A minibinder against a histidine phosphatase family protein

The target, a histidine phosphatase family protein from Pseudomonadota: MTVCLRHRSVIDNLNSGAALAIVGALLLTGAASAETVNGHLLEALRRGGHVIYFRHAPTEWSQQDRVRNLDDCTSCDPLRMRQLSAEGRAMAQQLGAAIRQLKIPIGQVLASEYCRTRETAHLLGLGEVETTRDVINARVADYIGGRAALARTARARLTATPPAGTNTVIVAHGNVFLLAAGTRPSEAGAAIVRGDGRGGFSVVAMVGPEEWASLIAIDNRSAEPAGL

The starting binder, 86 residues long: SDAAVLAAKKKVFEEMKKNLTDEQYEKFLKTYKEVKAEAKAAGETGVSLRELFHRVYKKIKKNAKNASDTKLLDAIDDQQDELSPL

Modelled complex:
């Protein structure tokens, strides 16, 4: 799975069908197109204007959520709520380091009120973390006005224009992104979202946790005198 | 309630089926049945659906050798929030 091939209409426009027409040139063009498309994504992220929606980092599978009321959701007690694993914490730190190395401008950092989402956001190290219920876990939607209400607030966050020249990071859950956008990222994965200027949004790309290294490799090659 | 729990478990399996090819779902079900049988043979009672899925995940991850297995692992991972109370 490549970073640049996960967005919808923008990728279709940038991935010219002509680049796919020649078998031998396709293999070389495919590698160049993938790097060019990844370079297009990196360039777009550097310009800002996107919501980067992270599903929280990996958690301890042996732990369960035991929600009796909405206040339980904020608990960092592993006997009450499922928490990040040691691997998950390390991965969140590595993702944040990659984003900082790529010089992707981040303005706002938002997190769902769950401990695992707040901790993922803090470990990314991309700015001061503000919490919100607008992207809380869909399993607790009944406490906050129902699934339709949660879908509306989540879509509003995905549609919102970030401060000029920056991207907004949101750290939340897979099921709420599924509710709002019809798809979900993997654990620690990201969906790159852009408002359409008409009150909607599109998912521009899906970036798995290991795919930020591909963007770093592209960036390193672009810094060399020889080109892309 | 027992009916709500059963319905939630059914939804998890339906979602797995929707998100996998027939071949991937067959592999998932085969592995799930193996894990469940291993738990029974070990005398384990009351093993949660979540724990059974975790064991399936670990078994597939340990033996994963292709992109199809990676997508199957992603599909299992996608169920974690729905599995949280189960």
């Amino acid at each position: 799975m490549t970073v640049c091939l996960r967005h919808r209409s923008v990728i279709d426009n940038l991935n010219s069908g002509a680049a796919l027409a020649i078998v031998g040139a396709l293999l070389l063009t495919g590698a160049a197109s993938a790097e060019t498309v990844n370079g297009h994504l990196l360039e777009a992220l550097r310009r800002g204007g996107h919501v980067i929606y992270f599903r929280h980092a990996p958690t301890e599978w042996s732990q369960q959520d035991r929600v009796r009321n909405l206040d339980d959701c904020t608990s960092c007690d592993p006997l009450r709520m499922r928490q990040l694993s040691a691997e998950g914490r390390a991965m969140a730190q590595q993702l944040g380091a990659a984003i900082r190395q790529l010089k992707i401008p981040i303005g706002q950092v938002l997190a769902s009120e769950y401990c695992r989402t707040r901790e993922t956001a803090h470990l990314l190290g991309l700015g001061e973390v503000e919490t919100t219920r607008d992207v809380i876990n869909a399993r607790v939607a009944d406490y906050i006005g129902g699934r339709a209400a949660l879908a509306r607030t989540a879509r509003a966050r995905l549609t919102a224009t970030p401060p000029a020249g920056t991207n907004t990071v949101i750290v939340a859950h897979g099921n709420v992104f599924l509710l709002a956008a019809g798809t979900r990222p993997s654990e620690a994965g990201a969906a790159i979202v852009r408002g359409d200027g008409r009150g909607g949004f599109s998912v521009v790309a899906m970036v798995g946790p290991e795919e930020w290294a591909s963007l770093i490799a592209i960036d390193n090659r672009s810094a060399e005198p020889a080109g892309l | 309630s027992d009916a709500a729990v059963l319905a939630a478990k059914k939804k998890v399996f339906e979602e797995m089926k929707k998100n996998l090819t027939d071949e991937q779902y067959e592999k998932f079900l085969k592995t799930y049945k193996e894990v469940k049988a291993e738990a029974k043979a070990a005398g384990e009672t009351g093993v949660s659906l979540r724990e059974l899925f975790h064991r399936v995940y670990k078994k597939i991850k340990k033996n994963a050798k292709n992109a199809s297995d990676t997508k199957l692992l992603d599909a299992i991972d996608d169920q974690q929030d729905e599995l949280s109370p189960l």

The site is mostly loop. On the target, the stretch from T59 to R66 presents the indole ring of W61. The arginines R55, R82, R116, R139 and R184 supply positive charge, interspersed with polar and acidic residues such as D65, N137, N175 and E187. The binder meets this surface with its third helix, its fourth helix and the tail that follows.

All structures and binding effects described here are computed predictions; none has been measured. Each trial modifies the best design so far, called the reference.

Trial 1. With D to T at position 77, in helix 4, the reference is predicted to be outperformed. D77 forms a salt bridge with the target's R55, but also sits near the like charge of the target's E187. Threonine gives up the bridge while keeping a backbone hydrogen bond to R55 and packing against E187. Relief of repulsion may explain the gain, although the pose also shifts, bringing the binder's I76 onto the target's W61. T77 is carried forward.

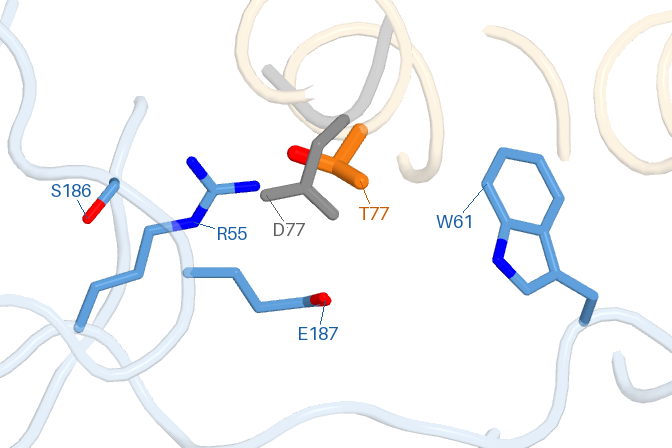
D to T at position 77, with the old side chain in gray, the new one in orange and the target's R55, W61, S186 and E187 in blue. These views use one predicted model apiece and draw its polar contacts as dashes; a bond that most other predictions lack is treated as absent in the text.

Trial 2. The binder with R to N at position 50, Q to R at 80 and S to P at 84 is expected to outbind the reference. In helix 3, N50 keeps the arginine's contacts with the target's W61 and Q64. In helix 4, R80 still lies against the target's W61 and R82, despite the latter's like charge, and adds hydrogen bonds to T59 and the backbone of E60 and Q63. A long hydrogen-bond donor plausibly suits that loop. In the tail, P84 loses the serine's hydrogen bonds to the target's Q64 and D65. No single replacement can take the credit, and all three are kept.

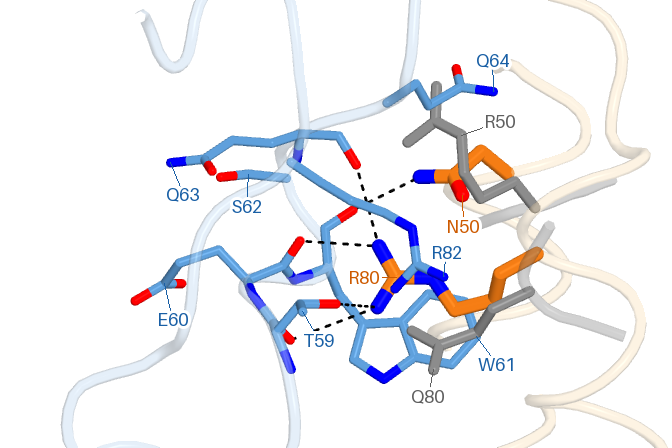
Q to R at position 80 and R to N at 50, with the target's T59 to Q64 and R82.

Trial 3. Versus the reference, the variant with Y to E at position 57, D to Q at 78 and E to Y at 82 is probably a far weaker binder, by the prediction. No reliable pose emerges, so only the old contacts can guide us. Y57 rests on the target's W61, D78 forms salt bridges with its R55 and R184, and the binder's E82 grazes R139. Losing an aromatic contact or acids beside arginines could each be costly. The reference stays.

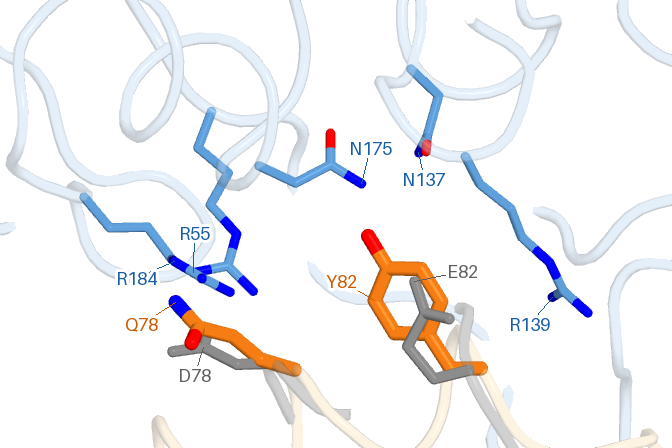
D to Q at position 78 and E to Y at 82, overlaid on the reference pose, with the target's R55, N137, R139, N175 and R184.

Trial 4. Per the model, I to Y at position 76, in helix 4, moves binding downward. Both side chains pack against the target's W61, but the binder's F53 now loses touch with that ring, suggesting crowding by the bulkier tyrosine. The binder's D74 gains contacts with the target's R55, R184 and S186, evidently without compensating. I76 remains.

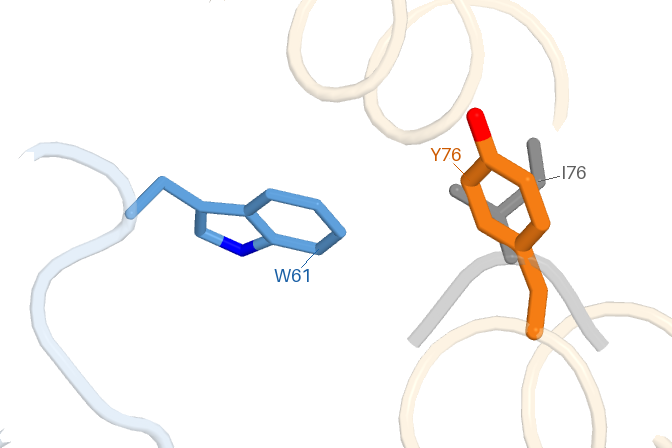
I to Y at position 76, beside the target's W61.

Trial 5. If Y to E at position 57 is made alone, the reference is predicted to remain by far the better binder. Tyrosine in helix 3 lays its ring against the target's W61, whereas the glutamate variant has no dependable pose. A charged carboxylate is presumably a poor partner for an indole face. This replacement would suffice to explain trial 3, leaving the other two there unjudged. Y57 is retained.

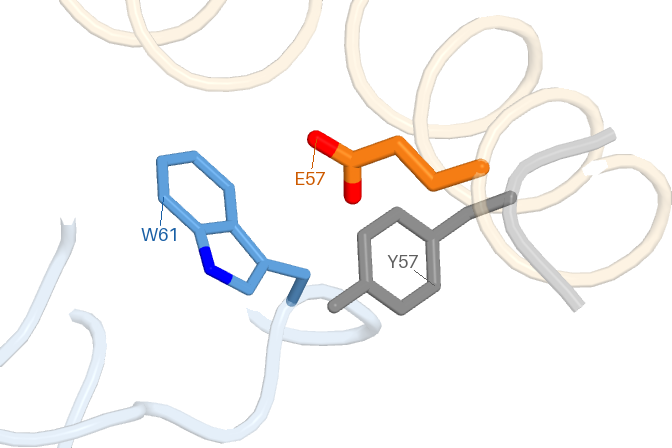
Y to E at position 57, beside the target's W61.

Trial 6. The binder with F to I at position 53, in helix 3, is predicted to underperform the reference. Isoleucine still touches the target's W61, and the binder's D74 gains a hydrogen bond to the target's S186, so the contacts do not explain the decline. A branched side chain may fit less well than a flat ring. F53 stays.

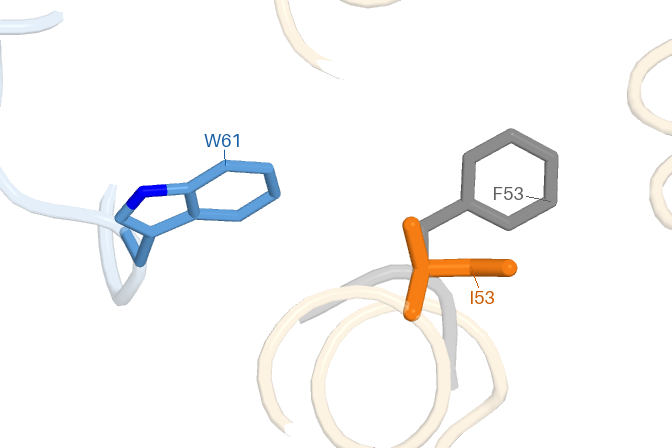
F to I at position 53, beside the target's W61.

Trial 7. Against the reference, the variant with F to V at position 53, T to K at 77 and D to L at 81 is modelled as much the weaker binder. It yields no trustworthy pose. Valine shrinks a partner of the target's W61, and lysine brings positive charge near its R55. Leucine removes the helix 4 carboxylate that pairs with the target's R82 and R116. Any of these could contribute, and none is kept.

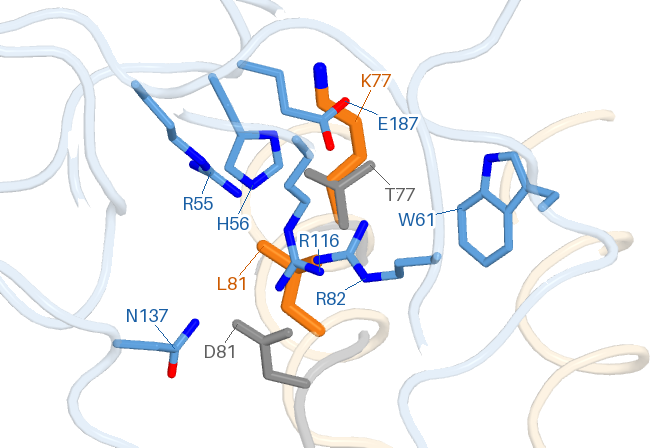
D to L at position 81 and T to K at 77, overlaid on the reference pose, with target residues including R55, R82, R116 and E187.

Trial 8. With H to Y at position 54 and Y to N at 57, computed binding falls. Both helix 3 positions pack on the target's W61 before and after, so the contacts offer no clear cause. Neutral asparagine at 57 permits a pose here where glutamate did not, hinting that charge adds to the cost of losing the ring, though Y54 confounds the comparison. Both are discarded.

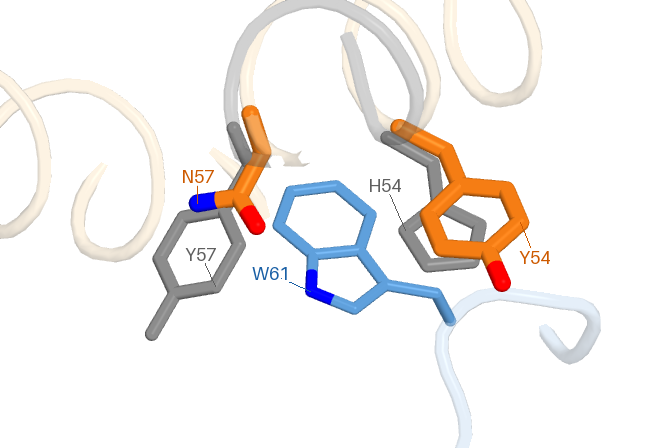
H to Y at position 54 and Y to N at 57, around the target's W61.

Trial 9. If D to H at position 74, in helix 4, goes ahead, the reference is expected to remain the better binder. Histidine packs on the target's S186, which aspartate only brushes, and the binder's T77 regains a backbone hydrogen bond to the target's R55. Added contact is thus no guarantee of improvement. Perhaps the negative charge is useful near these arginines. D74 stays.

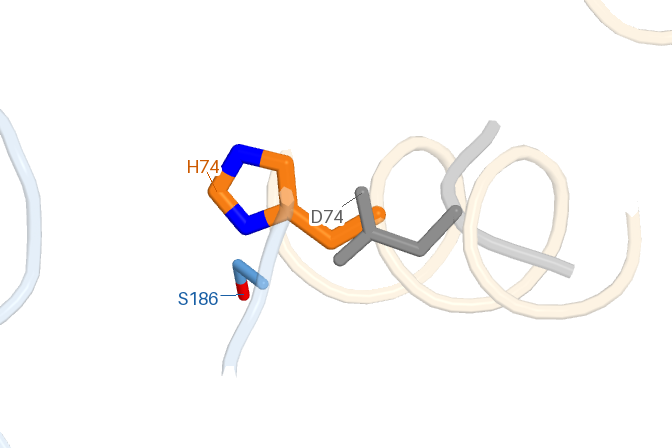
D to H at position 74, beside the target's S186.

Trial 10. The binder with D to N at position 81 is predicted to fall far below the reference. D81 forms salt bridges with the target's R82 and R116 and hydrogen bonds with N137 and R139, despite the nearby acid D65. Asparagine has nearly the same shape but no charge, and gives no credible pose. Charge therefore appears essential here, which also fits the leucine variant in trial 7. D81 is retained.

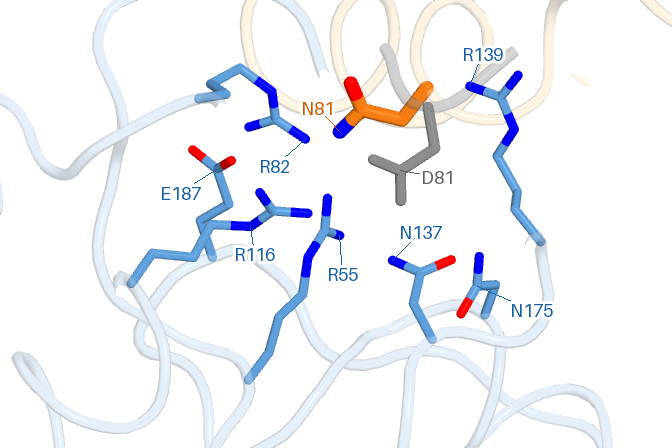
D to N at position 81, among target residues including R82, R116, N137 and R139.

Trial 11. Versus the reference, the variant with I to L at position 76 is predicted to bind about equally well. Leucine makes only glancing contact with the target's W61, where isoleucine packs against it. Taken with trial 4, this suggests that modest aliphatic size matters more than close contact. The reference is unchanged.

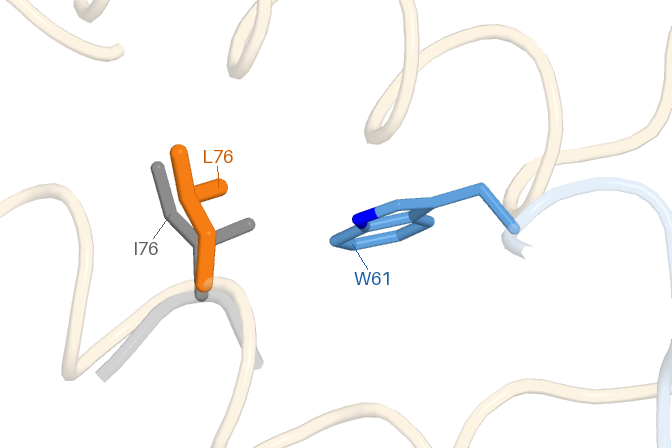
I to L at position 76, beside the target's W61.

Trial 12. In the model, F to L at position 53, E to R at 82 and L to M at 86 send binding sharply downward. No convincing pose remains. The ring at 53 had met the target's W61, while the terminal L86 only skimmed its Q64. Reversing the charge at 82 beside the target's R139 is a plausible culprit, but it is not isolated. All three are dropped.

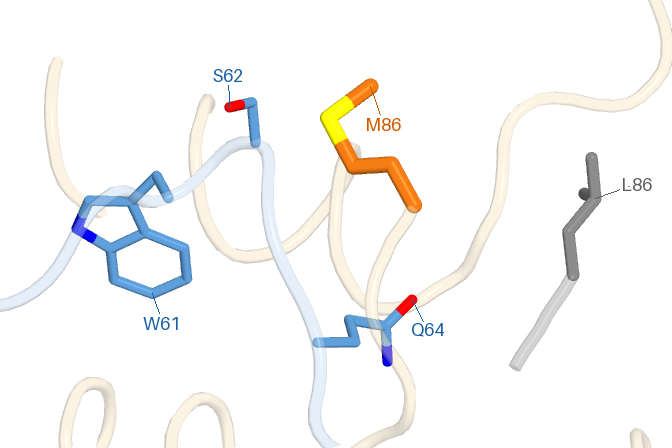
L to M at position 86, overlaid on the reference pose, with the target's W61, S62 and Q64.

Trial 13. With P to A at position 84, the reference is predicted to stay ahead. Alanine sits closer against the target's Q64 than proline does, but the binder's N50 loses Q64, and its F53 and I76 lose the target's W61. Proline restricts the backbone, so it may help by holding the tail in a shape compatible with those contacts. P84 stays.

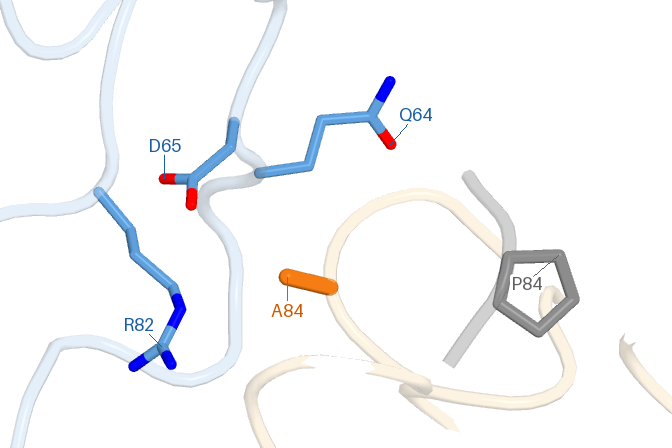
P to A at position 84, with the reference overlaid on the new pose and the target's Q64, D65 and R82.

Trial 14. The binder with L to I at position 83 and L to P at 86 is expected to outbind the reference. Both tail leucines only graze the target's Q64. I83 now makes a backbone hydrogen bond to it, while P86 lightly touches the target's Q64 and R66. A branched residue and another proline may stiffen the tail, though their effects cannot be separated. Both are carried forward.

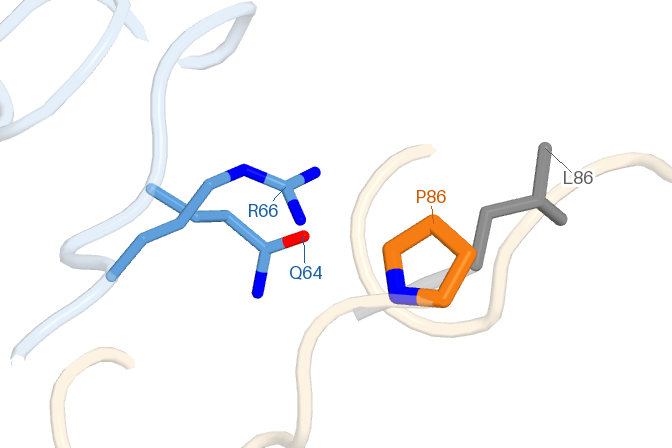
L to P at position 86, near the target's Q64 and R66.

Trial 15. Versus the reference, the variant with I to L at position 60, in helix 3, is modelled as the stronger binder. Neither side chain steadily touches the target, so the effect is presumably indirect, perhaps through helix packing. The binder's D74 gains contacts with the target's R55, R184 and S186. Meanwhile F53 leaves the target's W61, D78 loses its salt bridge to R55, and R80 loses its bond to the T59 backbone. Similar D74 gains accompanied a decline in trial 4, so they are an incomplete explanation. L60 is kept.

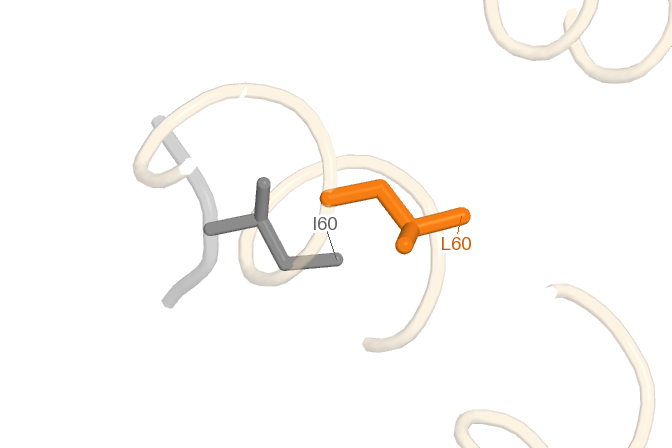
I to L at position 60, with no target residue close enough to be drawn.

The best design combines N50, L60, T77, R80, I83, P84 and P86. It has a confidently modelled interface and is predicted to bind far better than the starting binder.

Its sequence: SDAAVLAAKKKVFEEMKKNLTDEQYEKFLKTYKEVKAEAKAAGETGVSLNELFHRVYKKLKKNAKNASDTKLLDAITDQRDEIPPP

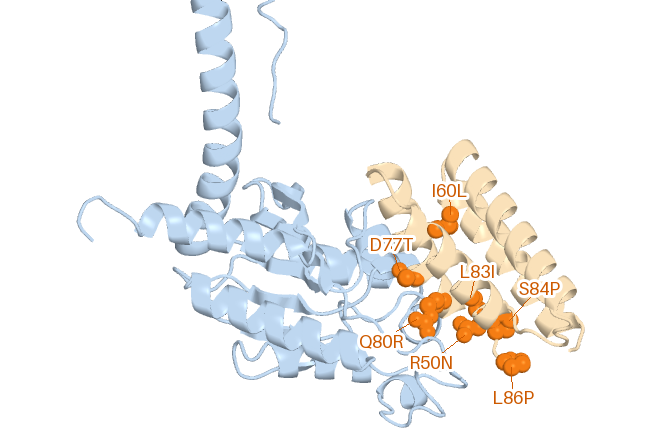
The whole final complex, with the target in pale blue, the binder in pale orange and side chains that differ from the start as orange spheres.

The predictions favor acidic residues on helix 4 facing the target's arginines. The clearest case is D81, paired with the target's R82 and R116, where even a neutral amide is poorly tolerated. D78 and E82 pair with the target's R184 and R139, though neither was tested alone. Aspartate is preferred to histidine at 74, while neutral threonine beats aspartate at 77, beside the target's E187.

Around the target's W61, the predictions favor Y57, accompanied by H54, with phenylalanine rather than isoleucine at 53 and isoleucine or leucine at 76. N50 and R80 hydrogen bond to the backbone of that target loop, although their benefit was seen only in combination. Behind the interface, leucine is favored at 60, and the tail does best with I83 and prolines at 84 and 86. The changes to avoid are removing the charge at 81, placing an acid at 57, putting a bulky ring at 76 and giving up the proline at 84.